# Fitting a nanobody to the helical surface of YfiO

A surface that mixes hydrophobic and charged side chains poses a double problem: a binder must cover the greasy parts without stranding charges away from water or a partner. The target here, outer membrane protein assembly complex subunit YfiO from Enterobacterales, presented such a surface. Every structure was modelled, and computation rather than measurement decided whether a mutation strengthened, weakened or maintained binding.

Target sequence: MPQSVLFFLKNRLAKYELSVAKFYTKRGAYVAVINRVEQMMRDYPDTEATREALVYMENAYKKLGLTQEADKVASLIAANPA

Starting nanobody: QVQLVESGGGLVQPGGSLRLSCAASRSISDHFYVGWYRQAPGKERESVASHYGRGYIIYADSVKGRFTISRDNAKNTVYLQMNSLKPEDTAVYYCTTRKSGSLETSWGQGTQVTVSS

A model of the two together, with the target as the first chain:
């Protein structure tokens, strides 16, 4: 499979996963947000959608009262600008 | 629940190196987060390294450039390579992991690292 086609497919799939994380955020399902973003970090690490999803992961940790985990994600965001 | 056993600690001179290993009792391929913490006498436990997958690794400022976390899912093992060790690195080092979909954390019993001239 050509490299350019692979990048397009990965980006499209990552955008779908980002929309799912956004949906879970609106519903207050914060553990589900974290799970989706972890999956994106594993399966689509080099995509802009995954870098954007880190913001939702940080917010999810904050909403769960897990401030140390949220701070680690803030460091990931700073190291991986969208 | 997975059980974690750390090894590879010991006494080392400043500037030396150690490699810590953390053996898991079962597969950790579904344990997305792995990490290392340390606790020095009279201090609170602090995060040293966190591994969220390729390209998503965070280190404490005090160890950046000197320590490297890695994992080998085939061997169910997490590693911490520690170079340029300083007396301030003296602590008990704990490995930790969290299964995907859970906020429940598994911890090892720890391994002592002592850096002394």
């Amino acid at each position: 499979m050509p490299q350019s086609v692979l990048f397009f497919l990965k980006n499209r799939l990552a955008k779908y996963e980002l929309s799912v994380a956004k949906f879970y955020t609106k519903r207050g399902a914060y553990v589900a947000v974290i799970n989706r973003v972890e999956q994106m970090m594993r399966d689509y690490p080099d995509t802009e959608a995954t870098r954007e999803a880190l913001v939702y992961m940080e917010n999810a940790y904050k909403k769960l009262g897990l401030t140390q985990e949220a701070d680690k994600v803030a460091s990931l965001i700073a190291a991986n600008p969208a | 629940q997975v059980q974690l056993v750390e090894s590879g600690g010991g006494l080392v001179q400043p500037g030396g190196s150690l490699r810590l290993s953390c053996a898991a009792s079962r597969s950790i391929s579904d344990h997305f987060y792995v990490g290392w913490y340390r606790q020095a006498p009279g201090k609170e436990r602090e995060s040293v390294a966190s591994h969220y997958g390729r390209g998503y690794i965070i280190y404490a400022d005090s160890v950046k450039g000197r320590f490297t976390i890695s994992r080998d899912n085939a061997k169910n093992t997490v590693y911490l390579q520690m170079n340029s060790l300083k007396p301030e690195d003296t602590a008990v080092y704990y490995c930790t992991t969290r299964k995907s979909g859970s906020l429940e954390t598994s911890w090892g019993q720890g391994t002592q690292v002592t850096v002394s001239s």

Initially, the binder's CDR2 residues Tyr52, Tyr56 and Ile58 covered a patch around target Met41 and Leu76, with CDR1 Phe32 alongside. Binder Tyr33 and framework Tyr37 hydrogen-bonded to target Lys72, while CDR3 Arg98 formed a salt bridge with target Glu38. Each trial modified the baseline, the best design so far.

## Trial 1: Y52G, Y56T

With Y52G and Y56T, predicted affinity fell sharply. Both tyrosines had rested against target Met41 and Leu76, and no reliable binding pose remained. Glycine and threonine were probably too small to cover this hydrophobic patch.

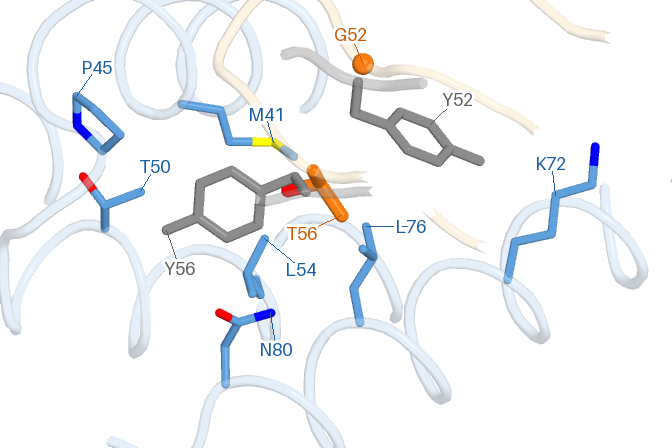
Y52G and Y56T overlaid on the baseline pose near target Met41 and Leu76, with old side chains gray, new ones orange and target residues blue. Each close-up shows one of several predicted models, with close polar atoms joined by dashes; only those that persist from model to model count as bonds in the text.

## Trial 2: Y33W, Y52P

Y33W with Y52P made a much poorer predicted binder. The tyrosines had supplied a hydrogen bond to target Lys72 and packing against Met41 and Leu76; the variant could not be placed confidently. Proline, which restricts the backbone, may have distorted CDR2.

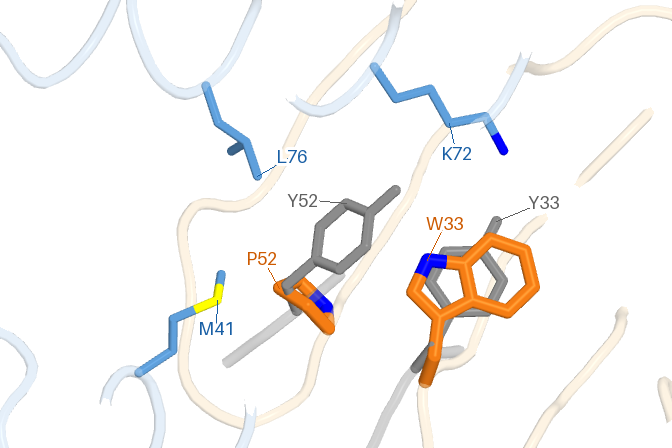
Y33W and Y52P overlaid on the baseline pose near target Met41, Lys72 and Leu76.

## Trial 3: Y52E, S102R, L103W

Y52E, S102R and L103W came out far behind in the prediction, with no trustworthy pose. In CDR3, Ser102 had grazed target Asn35 and Leu103 had met target Leu66. Added bulk there, or a charge facing the hydrophobic patch from position 52, could have been responsible.

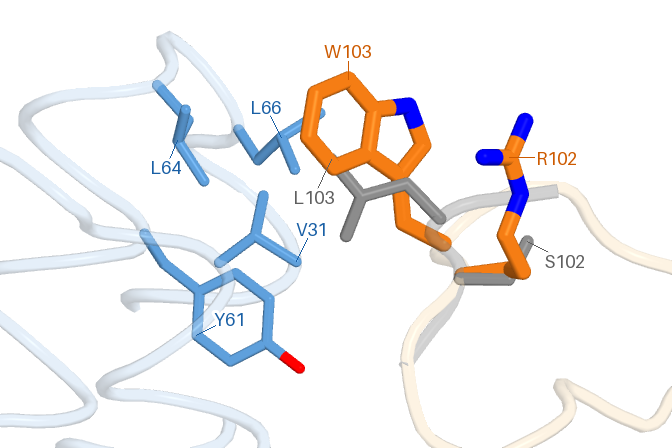
S102R and L103W overlaid on the baseline pose near target Val31, Tyr61 and Leu66.

## Trial 4: Y56W, I58V

With Y56W and I58V, predicted affinity rose sharply. Binder Trp56 retained the packing against target Met41, Pro45, Thr50, Leu54, Leu76 and Asn80, but hydrogen-bonded to the backbone of Met41 instead of Pro45. Binder Val58 kept target Ser75 and Leu76 and added Lys72.

Elsewhere, binder Arg54 gained contact with target Pro45 and the Arg42 backbone, and binder Tyr37 bonded to target Glu69. A larger ring beside a smaller neighbor may have seated CDR2 better. This became the baseline.

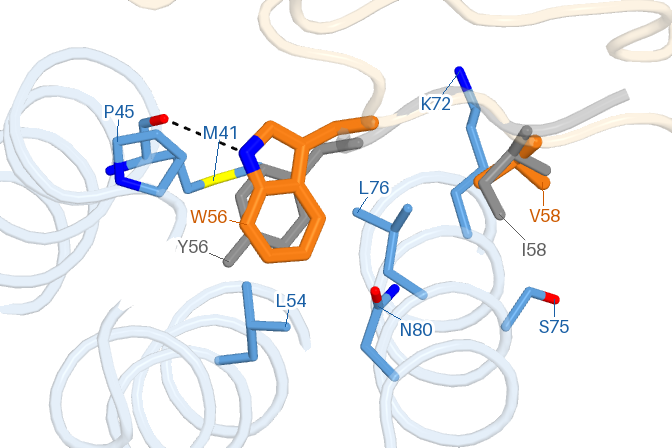
Y56W and I58V beside target Met41, Pro45, Lys72 and Leu76.

## Trial 5: Y52F, G55R, S100Y

The combination of Y52F, G55R and S100Y was computed to be favorable. Binder Phe52 shed a hydroxyl, kept target Met41 and Leu76, and added Lys72. Binder Arg55 formed a salt bridge with target Asp46, where glycine had made no steady contact. In CDR3, Tyr100 lay against target Glu38 and Arg42, which serine had only brushed.

The hydrogen bonds from binder Tyr37 to target Glu69 and binder Trp56 to target Met41 disappeared, but the gains apparently outweighed them. All three mutations were carried forward.

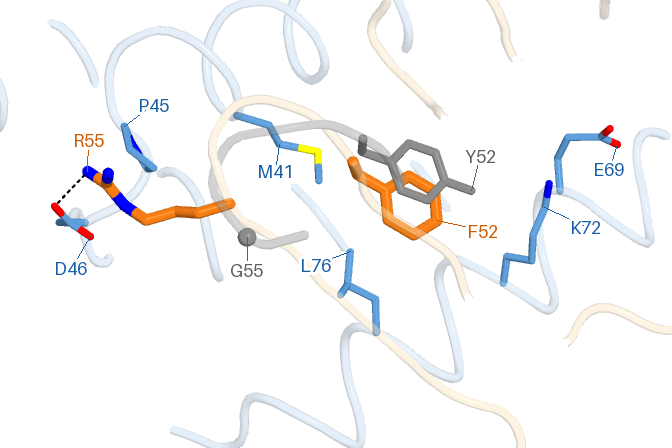
Y52F and G55R beside target Met41, Asp46, Lys72 and Leu76.

## Trial 6: S50P, Y100W

Predicted affinity was far lower with S50P and Y100W, and no dependable pose emerged. Binder Ser50 had hardly touched target Lys72, so proline may have harmed the shape of CDR2 rather than a contact. Tryptophan might also have disturbed the packing against target Glu38 and Arg42.

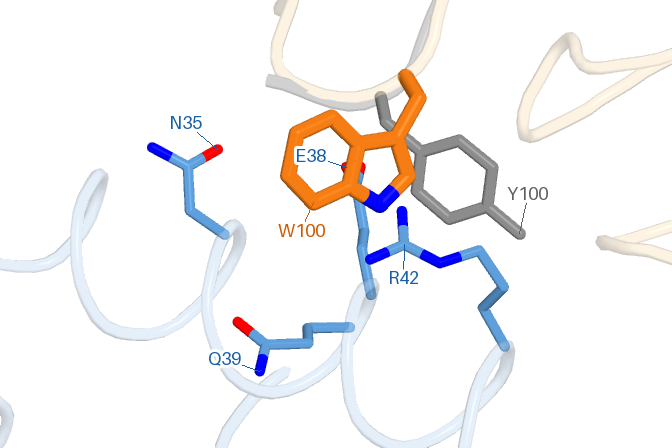
Y100W beside target Glu38, Gln39 and Arg42.

## Trial 7: G53F, G101H

G53F and G101H left predicted affinity essentially unchanged. Replacing the glycines added packing: binder Phe53 against target Met41 and Arg42, and binder His101 against target Asn35 and Glu38. However, binder Tyr33 and Arg54 lost contacts, perhaps cancelling the gain. Neither mutation was kept.

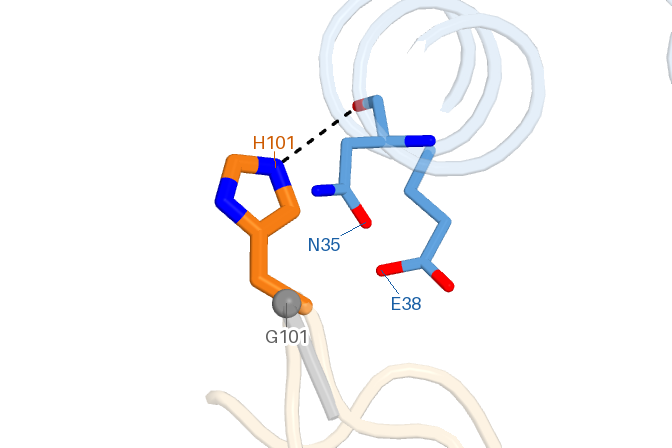
G101H beside target Asn35 and Glu38.

## Trial 8: F32Y, I57L, R98S, Y100L

Together, F32Y, I57L, R98S and Y100L were computed to be strongly unfavorable, leaving the pose uncertain. Serine could not replace the salt bridge from binder Arg98 to target Glu38, against which binder Phe32 and Tyr100 had also packed. Disruption there was plausible, though no single cause was isolated.

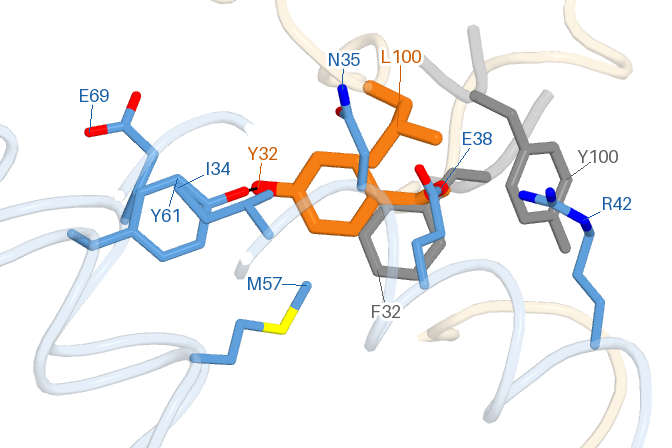
F32Y and Y100L beside target Glu38, Arg42 and Met57.

## Trial 9: F32P, V58I, S102A

Predicted affinity fell steeply with F32P, V58I and S102A, and no convincing pose was found. Binder Ser102 had made little contact, and isoleucine had occupied position 58 before. The likeliest cause was removing the binder's Phe32 ring from target Glu38, Met41 and Met57.

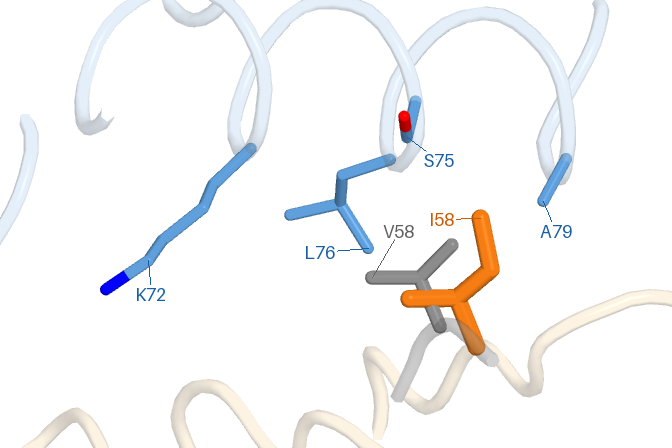
V58I beside target Lys72, Ser75 and Leu76.

## Trial 10: Y33E, V34M, R55S, T105R

Y33E, V34M, R55S and T105R gave a better predicted binder. Binder Glu33 replaced packing against target Lys72 with a salt bridge, and CDR3 Arg105 paired with target Glu69 where threonine had lacked a steady partner. Each also sat near a like charge, but matching the target's charged pair probably paid overall.

Binder Met34 and Ser55 made no steady contact, so the bridge to target Asp46 was lost. Meanwhile, binder Ser50 bonded to target Lys72, and binder Trp56 regained its bond to the target's Met41 backbone. This became the baseline.

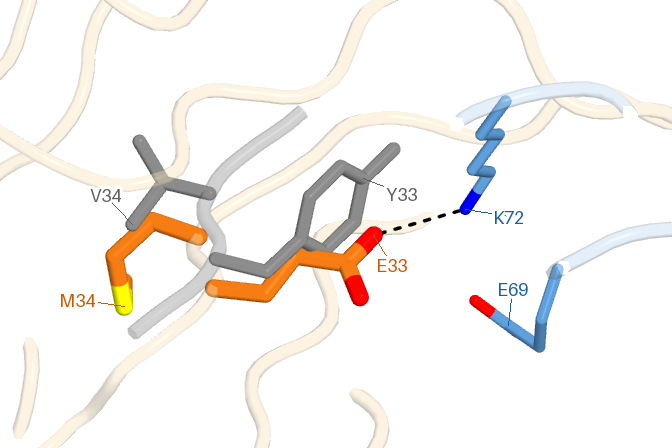
Y33E and V34M with target Glu69 and Lys72.

## Trial 11: F52V, Y100W, R105A

The variant carrying F52V, Y100W and R105A came out far behind in the prediction. Binder Val52 scarcely reached target Met41 and Leu76, and binder Ala105 gave up the bridge to target Glu69. Those losses probably mattered more than binder Trp100, which kept tyrosine's partners.

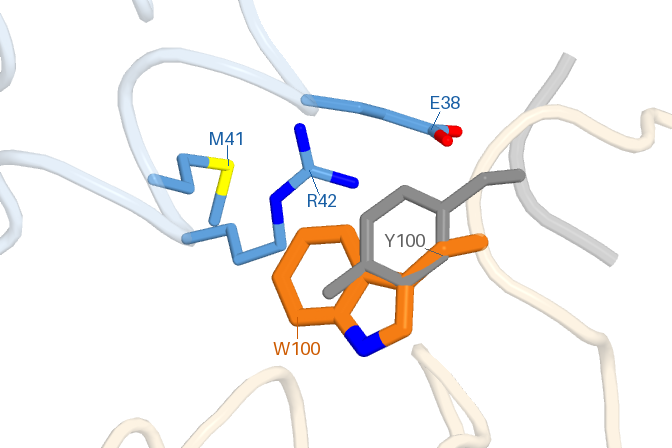
Y100W beside target Glu38, Met41 and Arg42.

## Trial 12: E33K, W56L, I57L

E33K, W56L and I57L produced a far poorer predicted binder, with no reliable placement. Lysine reversed the charge that had paired with target Lys72, while W56L removed the broad ring spanning target Met41, Pro45 and Leu76. Either could have undermined the interface.

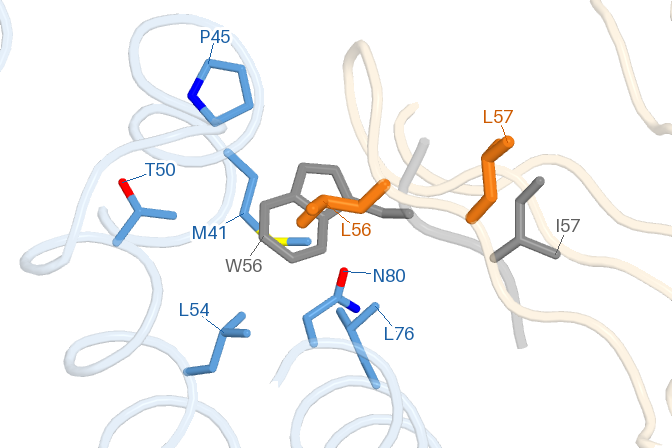
W56L and I57L beside target Met41, Pro45 and Leu76.

## Trial 13: W56D, V58Q

After W56D and V58Q, predicted affinity was much lower, and the pose could not be resolved. Both original side chains had covered target Leu76 and its neighbors. Burying polar replacements there would probably have stripped away their water without adequate compensation.

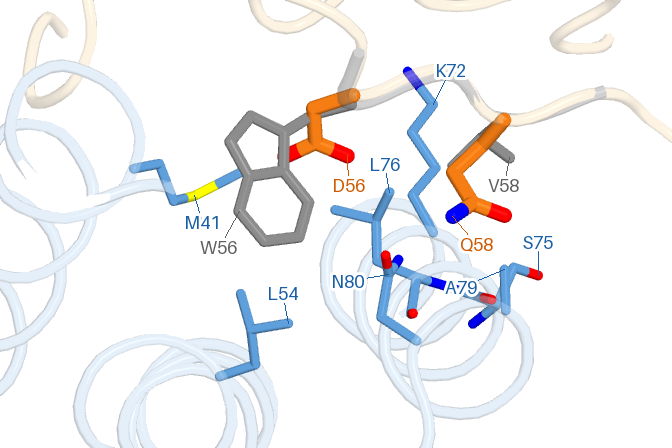
W56D and V58Q overlaid on the baseline pose near target Met41, Leu54 and Leu76.

## Trial 14: S50T, R54I, Y100E, L103P

S50T, R54I, Y100E and L103P were computed to be highly unfavorable. Binder Glu100 gained a salt bridge with target Arg42, but binder Thr50 lacked serine's bond to target Lys72. Binder Ile54 lost target Arg42 and Pro45, binder Pro103 lost target Leu66, and binder Arg98 released target Tyr61. The new charge pair apparently could not repay such widespread losses.

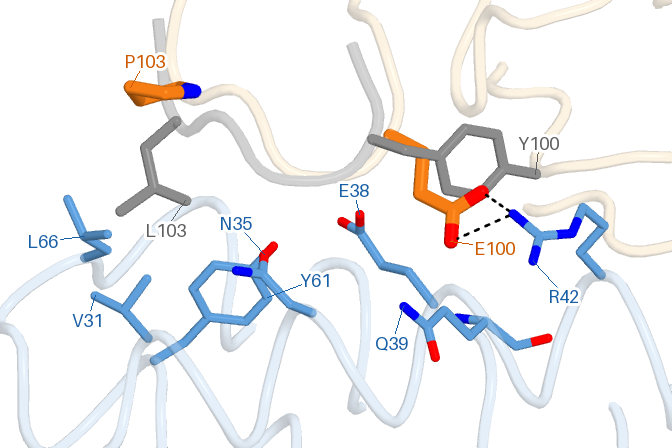
Y100E and L103P with target Glu38, Arg42 and Leu66.

## Trial 15: W56Y, V58I

W56Y and V58I came out about level in the prediction. Binder Tyr56 still covered target Met41, Pro45 and Leu76, shifting its hydrogen bond to the Asp46 backbone, and binder Ile58 kept valine's partners. This reversed trial 4, suggesting that the earlier gain depended on the surrounding sequence; the contacts did not explain why. The baseline stayed.

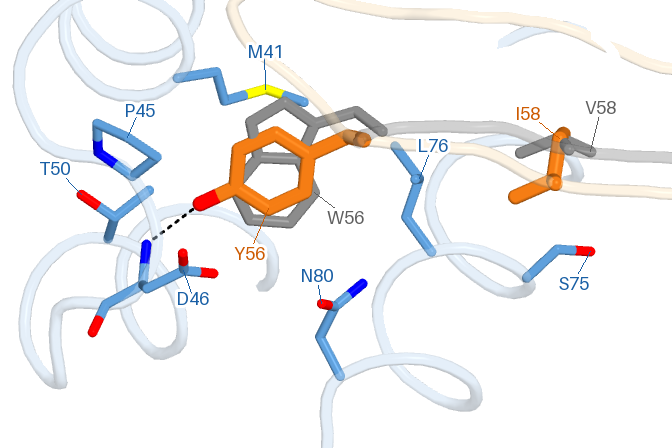
W56Y and V58I beside target Met41, Pro45, Asp46 and Leu76.

## Trial 16: F32W, F52Y, I57L

Predicted affinity fell with F32W, F52Y and I57L. Binder Trp32 bonded to target Glu38 but lost Met57, while binder Tyr52 traded its packing for a bond to target Lys72. Binder Leu57 remained peripheral, and binder Arg54 lost its hold. The new hydrogen bonds seemed a poor exchange for hydrophobic contact.

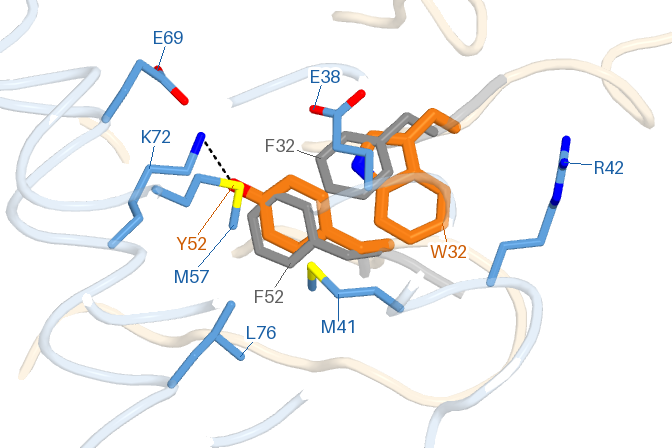
F32W and F52Y beside target Glu38, Met41, Met57 and Lys72.

## Trial 17: R54G, Y100R, R105E

R54G, Y100R and R105E yielded a poorer predicted binder. Binder Gly54 lost target Arg42 and Pro45. Binder Arg100 sat near target Arg42, and binder Glu105 faced target Glu69 where a salt bridge had been, so repulsion between like charges probably contributed.

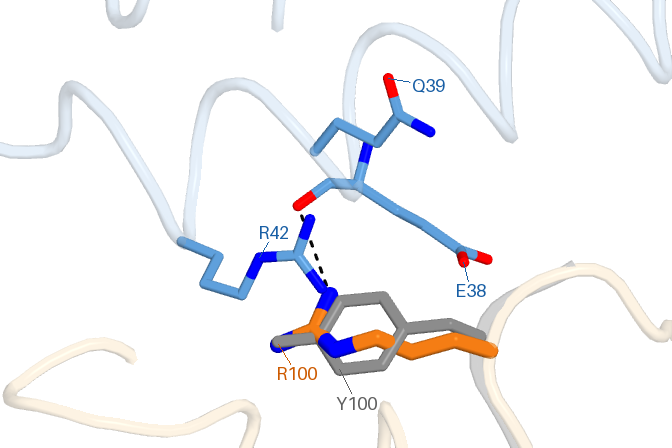
Y100R beside target Glu38, Gln39 and Arg42.

## Trial 18: F32L, F52Y, G101L, L103V

With F32L, F52Y, G101L and L103V, predicted affinity was far lower. Binder Tyr52 kept its packing this time, and binder Leu101 added target Asn35 and Gln39. But binder Leu32 lost target Met57, binder Val103 lost target Leu66, and binder Arg54 again let go. The shortened side chains probably lacked the necessary reach.

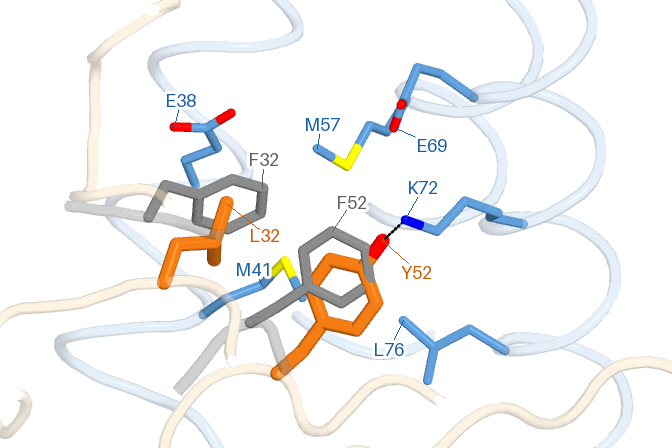
F32L and F52Y beside target Met41, Met57 and Lys72.

## Trial 19: F32I, V58I, L103Y

The prediction put F32I, V58I and L103Y far behind. Binder Ile32 lost target Met41 and Met57, while binder Tyr103 left target Leu66 for Val31, Ile34 and Asn35. Binder Ile58 preserved valine's contacts, but binder Arg98 lost its bond to target Tyr61. Uncovering the methionines may have been costly.

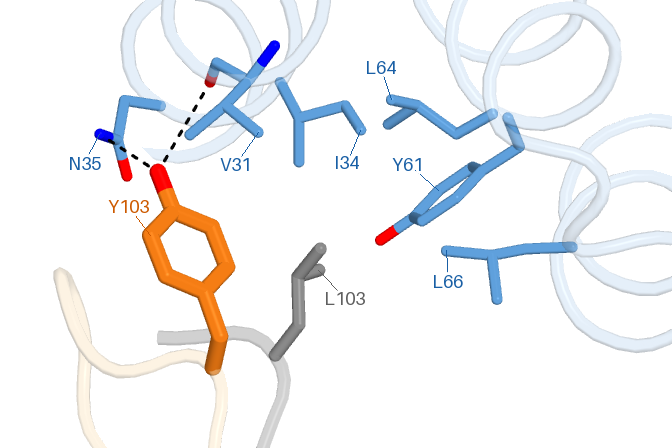
L103Y beside target Val31, Ile34, Asn35 and Leu66.

## What YfiO wants from a binder

The best design came from trial 10 and incorporated trials 4 and 5. It carried Y33E, V34M, Y52F, G55S, Y56W, I58V, S100Y and T105R, with a confidently modelled interface and far higher predicted affinity than the start.

Final nanobody: QVQLVESGGGLVQPGGSLRLSCAASRSISDHFEMGWYRQAPGKERESVASHFGRSWIVYADSVKGRFTISRDNAKNTVYLQMNSLKPEDTAVYYCTTRKYGSLERSWGQGTQVTVSS

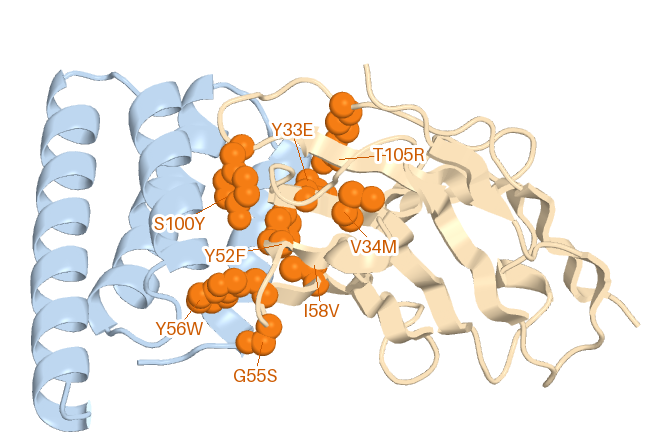
The final complex, with the target pale blue, the binder pale orange and side chains that differ from the start as orange spheres.

Because mutations came in groups, preferences at individual positions remained inferences. The predictions favored aromatic cover for the patch around target Met41, Met57 and Leu76: phenylalanine at binder positions 32 and 52, and tryptophan or tyrosine at 56, beside valine or isoleucine at 58.

Around that core, they favored complementary charges, with binder Glu33, Arg98 and Arg105 facing target Lys72, Glu38 and Glu69, respectively. Binder Tyr37, Ser50 and Arg54 supplied hydrogen bonds, while the binder's Tyr100 ring and Leu103 added packing. The predictions argued against small or charged side chains in the aromatic core, prolines at the interface, reversing the paired charges, and gaining polar contacts at the expense of hydrophobic packing.